# Reading a Nanobody Interface on RRP41

Target, RRP41 from Hepatospora eriocheir (possibly one domain of it): MDQNVRLDGRQSNELRNTTIKKINEQVIFSQGLTSVRVFTEKSDKFEVKILDSDDIDRKVFEMKLKLERLFTPLINQTEVAVNLYVIQDNGSLFSSLVNAITICFCYSGIHLNDFVVGITLNQNLDLCLIEEKKEDYLNLVYSVKNDKILYLESVGKIYSEFLVERIETGIKATKVLHNDLVNKILIN

Starting binder, a nanobody: QVQLVESGGGLVQAGDSLTLSCAASGRTISDYSMGWFRQHPGKEREFVASIAKGADITYYADSVKGRFTISRDDVKNMVYLQMNSLKPEDTAVYYCAATEGLGLFEREEEYDYWGQGTQVTVSS

The predicted pose of the binder on its target:
Amino acid sequence: MDQNVRLDGRQSNELRNTTIKKINEQVIFSQGLTSVRVFTEKSDKFEVKILDSDDIDRKVFEMKLKLERLFTPLINQTEVAVNLYVIQDNGSLFSSLVNAITICFCYSGIHLNDFVVGITLNQNLDLCLIEEKKEDYLNLVYSVKNDKILYLESVGKIYSEFLVERIETGIKATKVLHNDLVNKILIN
Amino acid sequence: QVQLVESGGGLVQAGDSLTLSCAASGRTISDYSMGWFRQHPGKEREFVASIAKGADITYYADSVKGRFTISRDDVKNMVYLQMNSLKPEDTAVYYCAATEGLGLFEREEEYDYWGQGTQVTVSS
Repeated sequence: MDQNVRLDGRQSNELRNTTIKKINEQVIFSQGLTSVRVFTEKSDKFEVKILDSDDIDRKVFEMKLKLERLFTPLINQTEVAVNLYVIQDNGSLFSSLVNAITICFCYSGIHLNDFVVGITLNQNLDLCLIEEKKEDYLNLVYSVKNDKILYLESVGKIYSEFLVERIETGIKATKVLHNDLVNKILIN
Repeated sequence: QVQLVESGGGLVQAGDSLTLSCAASGRTISDYSMGWFRQHPGKEREFVASIAKGADITYYADSVKGRFTISRDDVKNMVYLQMNSLKPEDTAVYYCAATEGLGLFEREEEYDYWGQGTQVTVSS
């Protein structure tokens, strides 16, 4: 019997399965049971819209701002809006939205200065929702092309003696996920 | 389903280099994360190196970091372990291992498929 098996049967450093489906002008991206629909439209400025949500919800508004601030310096074309519809949130939502936007831009022909990948972790990689609610975690977004951290957020308390190790593991995990996503983009 | 066969072991002098090969059959290794483990006489098997599925993202035990390099060739269906600056402490049976999971695997229980091993002996 495997030791250190998580509630969903994964090992500590195991990532969830990803799927990418392109339907007309829209992309459905899943990372485990977290599933989102993403598509672009013309706009007078770059913006991120989270559909079917209350704009006065503080968490939704903060998510929109985080995503806009992250992607604004990465895109060459600013007359685009990115529309996000969360089909299911089973954890790692912020990092899954980062990945969904990146994938959508690849299919839409919108040039990114950088291919960026997000992951949510603590001692375990790619957290599901139960894990997020149970323990503190990090959101990490990494630029694989430029080999640098673009975003790092601690939710809760992360002790300093674990922080470096977790960042290093998270960076490696973003590189593994990057290759997985690129391969799936190429075959769709 | 995947079958793994290691080769390239032998007797070498301290300071020498040696390349181990792992030939896979039955399935393409592009679907697998791959690893090398070793077992010293009278001891438990220990992690040496791993390389992620579909990528050249690698992970090394501290004892071999900077001296050993794992690589994969998905077209030839091969995994390699380049061992430089060999020490007598590197004397062991080396095993190639595989798992279908996506991730960074360093524990032997995370790997489902194993080769029979190849002996490396480093004399002083």

Residues are numbered sequentially along each chain shown. All structures and binding effects here are computed predictions; none has been measured.

The site on the target has two parts. One is a helical stretch, Thr169 to Asp180, where the basic Lys172 and Lys175 sit beside the nonpolar Ala173, Val176 and Leu177. The other is loop near the start of the chain, including Asp2, Asn4 and the run from Gln11 to Arg16. The binder reaches them with two loops. In CDR2, Ala52, Ile57 and Tyr59 lie against the helix around Lys172 and Val176, and Ala55 rests on Asn179. In CDR3, Leu102 and Leu104 pair backbone to backbone with target Leu15 and Asn13, while Phe105 covers Glu14 and Glu110 meets Gln11.

Each step below tests one or two substitutions on the current lead, the best design so far.

## Step 1: G54R and E109L

Q: In CDR2, Gly54 only grazes target Asn179 and Asn183. In CDR3, Glu109 has no steady contact. What happens when they become arginine and leucine?

A: The pair is predicted to weaken binding greatly, so the starting design remains the current lead. The model finds no dependable placement for the variant, so there are no new contacts to read. The two substitutions came together, and neither can be singled out.

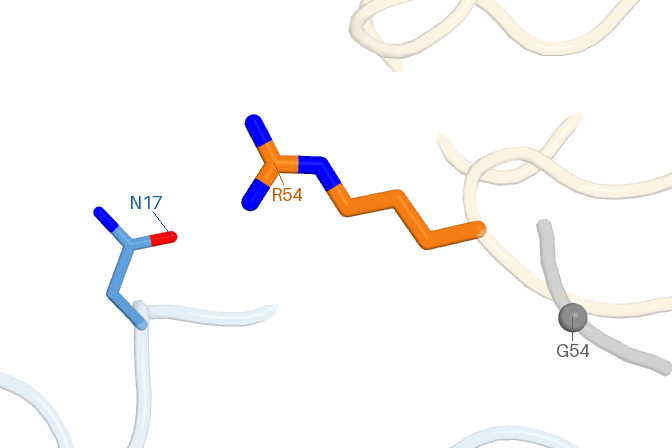
Close-up of G54R, old side chain gray, new one orange, with target Asn17 in blue. Dashes in these pictures mark polar contacts in a single prediction; the discussion ignores those that don't recur across predictions.

## Step 2: Y59S

Q: Tyr59, in CDR2, lies against target Lys172. What does a much smaller, polar serine do there?

A: Predicted binding is improved, and Y59S is carried forward. Ser59 makes only slight contact with Lys172, so the contacts do not explain the gain. They do suggest that the tyrosine ring was not essential.

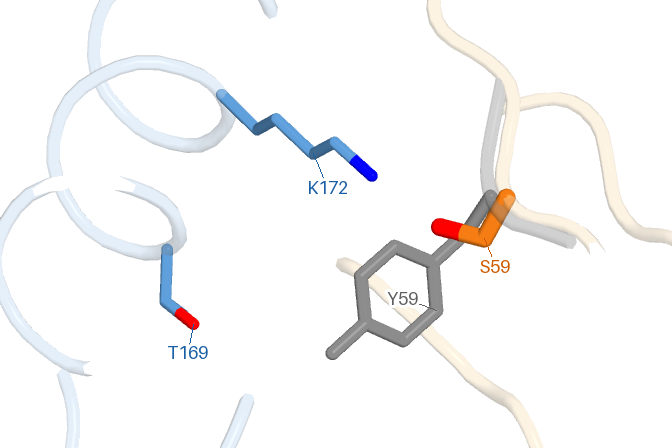
Close-up of Y59S, with target Thr169 and Lys172 drawn.

## Step 3: G101R

Q: Gly101, in CDR3, has no side chain to offer and just brushes target Glu14. What if it becomes arginine?

A: This substitution is predicted to strengthen binding and joins the current lead. Arg101 forms a salt bridge with Glu14 and also lies against Gln11. The likely reason is charge: a basic side chain now meets an acidic one.

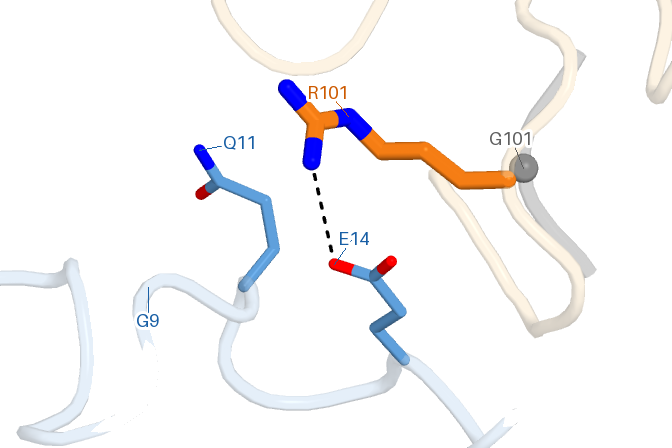
Close-up of G101R, with target Gly9, Gln11 and Glu14 drawn.

## Step 4: G54D and S59N

Q: Gly54 still just grazes Asn179 and Asn183, while Ser59 now hydrogen-bonds to Lys172. How does the interface take aspartate at 54 together with asparagine at 59?

A: Predicted binding is reduced, and the current lead stays as it was. Asp54 touches the same two asparagines just as lightly, and Asn59 keeps the hydrogen bond to Lys172. The contacts therefore do not account for the loss, nor can it be assigned to either substitution.

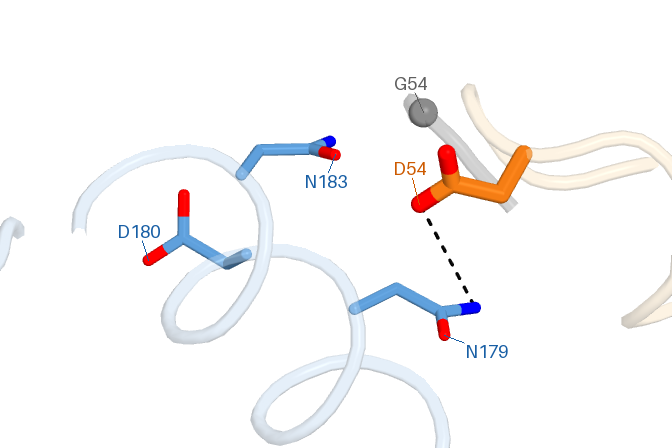
Close-up of G54D, with target Asn179, Asp180 and Asn183 drawn.

## Step 5: R107L

Q: Arg107, in CDR3, rests against target Asn4. Can leucine replace it?

A: The substitution is predicted to weaken binding and is not kept. Leu107 has little contact with Asn4. A shorter, nonpolar side chain probably has less to offer these polar surroundings.

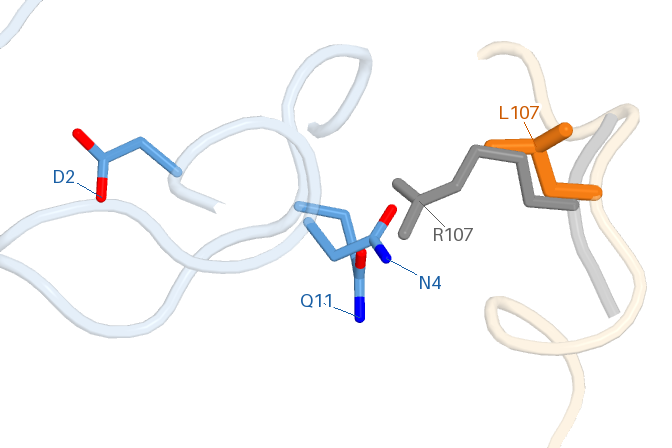
Close-up of R107L, with target Asp2, Asn4 and Gln11 drawn.

## Step 6: A55V and L102M

Q: Ala55, in CDR2, sits on Asn179. Leu102, in CDR3, pairs with Leu15 through the backbone and covers Leu15, Val176 and Asp180. What do valine at 55 and methionine at 102 change?

A: Together they are predicted to strengthen binding, and both are carried forward. Val55 reaches Val176 as well as Asn179, while Met102 keeps every contact Leu102 had. Ala52 loses its packing on Val176. The extra nonpolar surface of Val55 may help, but the step does not separate the two substitutions.

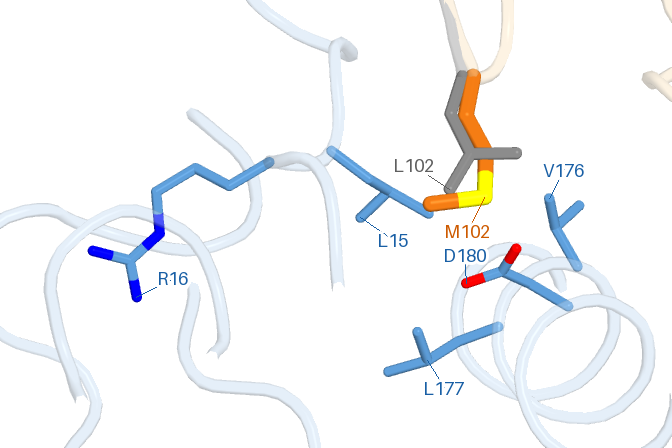
Close-up of L102M, with target Leu15, Arg16, Val176, Leu177 and Asp180 drawn.

## Step 7: I57V and S59Q

Q: Ile57 lies across Lys172, Lys175 and Val176, and its CDR2 neighbour Ser59 hydrogen-bonds to Lys172. What follows from valine at 57 and glutamine at 59?

A: Predicted binding is improved again, and the current lead takes up both. Val57 keeps all three contacts, though Gln59 now meets Lys172 only lightly. Elsewhere, the binder's Leu104 gains packing on target Leu125. That added nonpolar contact may contribute, but the cause remains uncertain and the substitutions are not separated.

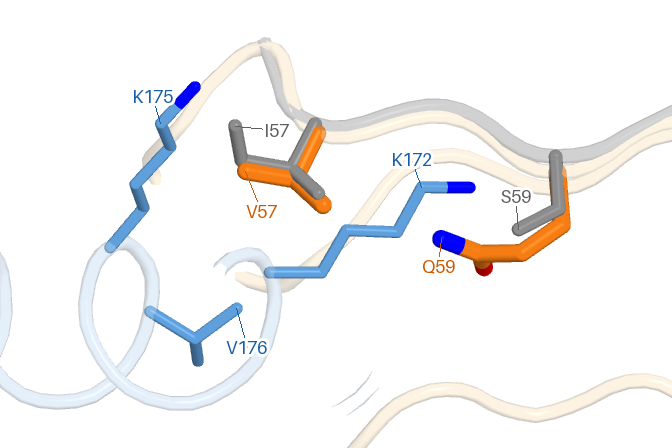
Close-up of I57V and S59Q, with target Lys172, Lys175 and Val176 drawn.

## Step 8: R107L, on the updated lead

Q: In the current lead, Arg107 forms a salt bridge with Asp2 and a hydrogen bond to Gln11. How does leucine fare in this new setting?

A: It is again predicted to weaken binding, and arginine stays. Leu107 merely grazes Asn4. Leucine has no charge to pair with Asp2, which is the probable reason.

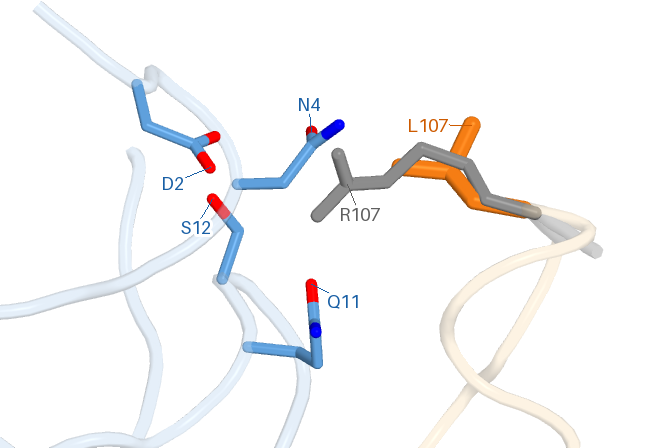
Close-up of R107L, with target Asp2, Asn4, Gln11 and Ser12 drawn.

## Step 9: T58L and F105G

Q: Thr58, in CDR2, hydrogen-bonds to Lys172 through its own backbone. Phe105, in CDR3, covers Glu14. What if they become leucine and glycine?

A: Predicted binding is reduced by a large margin, and the current lead is unchanged. No reliable placement emerges for the variant. Glycine removes the whole phenylalanine side chain, a plausible source of trouble, but T58L may share the blame.

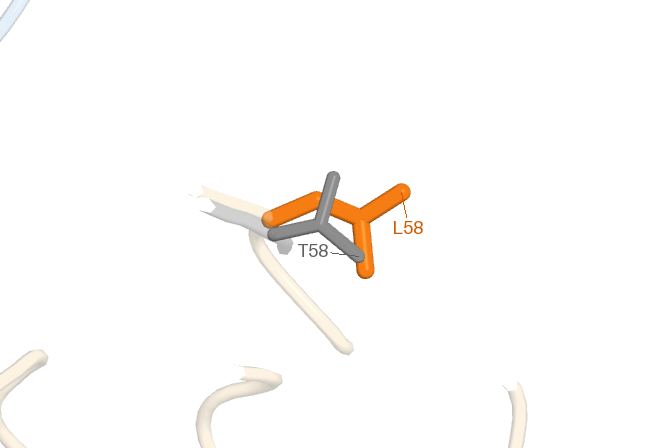
Close-up of T58L, the variant laid onto the earlier design's pose; no target residue is close enough to be drawn.

## Step 10: F105R

Q: Phe105 lies against the acidic Glu14. Would a basic arginine serve better?

A: No: this single substitution is predicted to weaken binding greatly, and phenylalanine stays. The model cannot place the variant with confidence. Opposite charge near Glu14 apparently does not make up for the lost nonpolar ring.

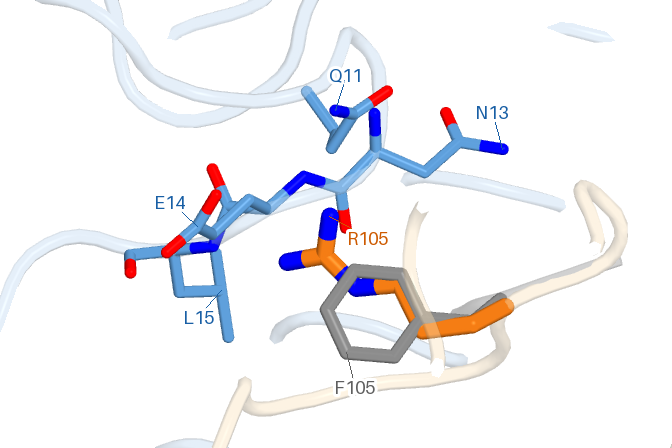
Close-up of F105R, the variant laid onto the earlier design's pose, with target Gln11, Asn13, Glu14 and Leu15 drawn.

## Step 11: G103P and E109R

Q: Gly103, in CDR3, lightly touches Asn13, Glu14 and Leu15. Glu109 sits near Asp2, which carries the same negative charge. What do proline at 103 and arginine at 109 do?

A: The pair is predicted to weaken binding severely, so neither is kept. Again, no trustworthy placement results. Proline's rigidity may not suit position 103, but the step cannot show which substitution is responsible.

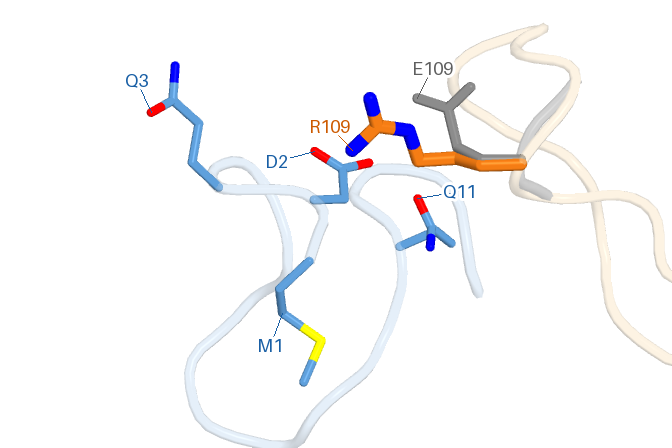
Close-up of E109R, the variant laid onto the earlier design's pose, with target Met1, Asp2, Gln3 and Gln11 drawn.

## Step 12: K53R and R107I

Q: Lys53, in CDR2, just reaches Asn179, while Arg107 holds Asp2 and Gln11. What if they become arginine and isoleucine?

A: Predicted binding is reduced, and the current lead stands. Arg53 touches Asn179 as lightly as lysine did. Ile107 keeps only a faint contact with Asn4, so the lost charge pairing with Asp2 is the likelier cause, though the pair was not split.

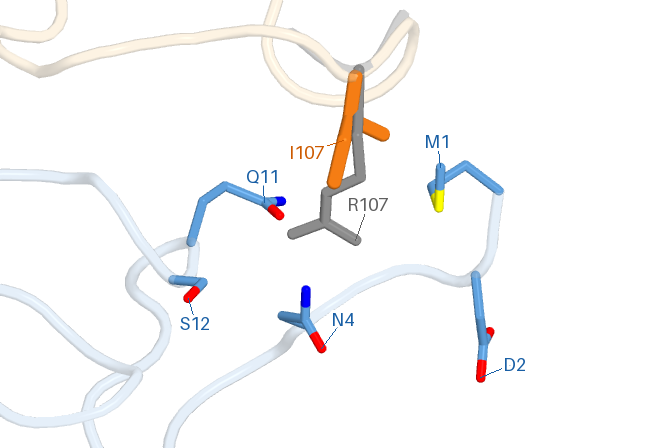
Close-up of R107I, with target Met1, Asp2, Asn4, Gln11 and Ser12 drawn.

## Step 13: V57A and L104I

Q: Val57 covers Lys172, Lys175 and Val176. Leu104 pairs with Asn13 through the backbone and packs on Leu125, Thr169, Lys172 and Ala173. Can alanine and isoleucine take over?

A: Together they are predicted to weaken binding by a wide margin and are dropped. Ala57 barely meets Val176. Ile104 keeps its backbone bonds but loses Leu125 and Thr169. Reduced side-chain packing is the likely reason, with the shares unknown.

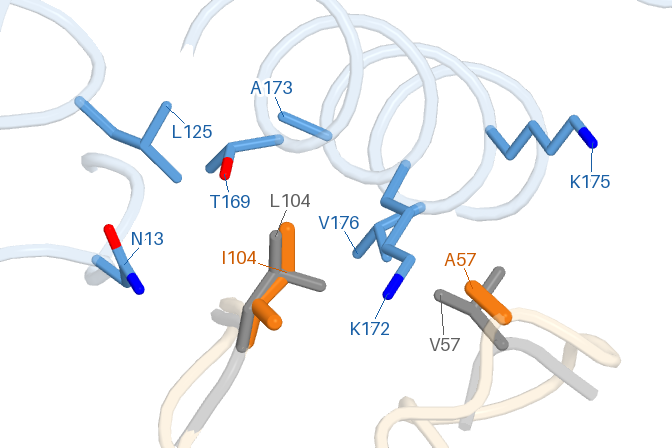
Close-up of L104I and V57A, with target Asn13, Leu125, Thr169, Lys172, Ala173, Lys175 and Val176 drawn.

## Step 14: G103Y

Q: Gly103 makes only light contact with Asn13, Glu14 and Leu15. Does a large aromatic side chain put the space to use?

A: Predicted binding is much reduced, and glycine stays. Tyr103 does pack on Gln11, Asn13 and Glu14. Lys53 also gains a backbone hydrogen bond to Asn179, and Glu110 one to Asn13. But Val55 loses Val176 and Phe105 loses Glu14, perhaps because the bulky tyrosine disturbs the fit.

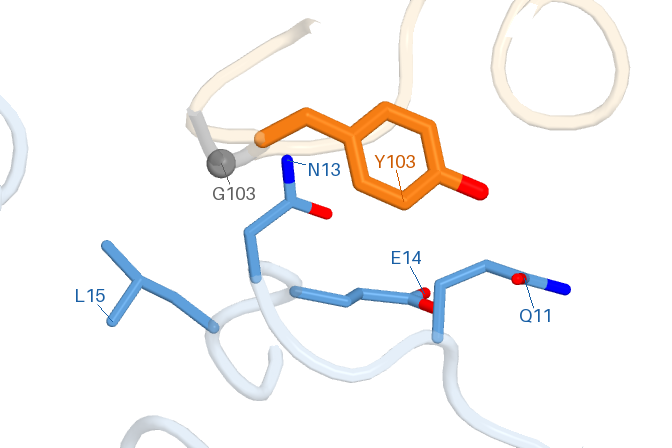
Close-up of G103Y, with target Gln11, Asn13, Glu14 and Leu15 drawn.

## Step 15: F105H

Q: Histidine is also aromatic, but smaller and more polar than phenylalanine. Can it replace Phe105 over Glu14?

A: It is predicted to weaken binding, and the current lead is kept. His105 has no steady contact with the target, and Arg107 loses its hydrogen bond to Gln11. An aromatic ring alone seems not to be enough; size and nonpolar character probably matter too.

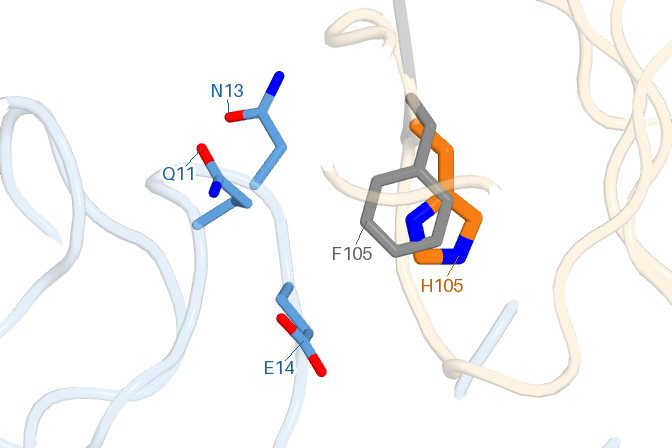
Close-up of F105H, with target Gln11, Asn13 and Glu14 drawn.

## The best design

The best design carries A55V, I57V, Y59Q, G101R and L102M relative to the start, and its predicted binding is far stronger.

Final binder: QVQLVESGGGLVQAGDSLTLSCAASGRTISDYSMGWFRQHPGKEREFVASIAKGVDVTQYADSVKGRFTISRDDVKNMVYLQMNSLKPEDTAVYYCAATERMGLFEREEEYDYWGQGTQVTVSS

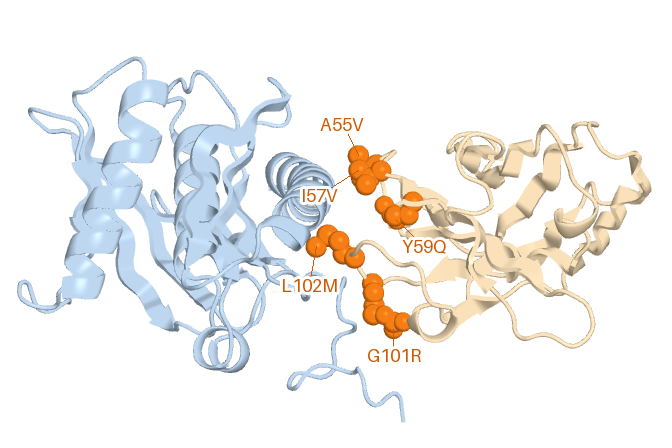
The whole final complex, target pale blue and binder pale orange, with the side chains that differ from the start as orange spheres.

## What this target wants from a binder

The predictions favor a binder that packs nonpolar side chains on the helix and places basic ones beside the acidic loop residues.

In CDR2, position 57 suits a branched nonpolar residue lying over Lys172, Lys175 and Val176; valine served well, while alanine fared badly alongside another substitution. Valine at 55 is a reasonable choice for Val176 and Asn179, though it was tested only with L102M. Position 59 does not need tyrosine: serine alone was better, and glutamine was accepted with I57V. Gly54 is best left alone, since both replacements came with losses, though never in isolation.

In CDR3, arginine at 101 answers Glu14, and arginine at 107 answers Asp2 and Gln11. Leucine at 107 was worse both times. Position 105 wants phenylalanine; arginine and histidine each failed to replace it. Leucine at 104 and leucine or methionine at 102 combine backbone pairing with nonpolar packing. Gly103 should stay small, as tyrosine there was costly despite its new contacts.

Above all, avoid bulk at 103, lost packing at 105 and lost charge at 107. A new contact is not a gain if it disturbs its neighbours.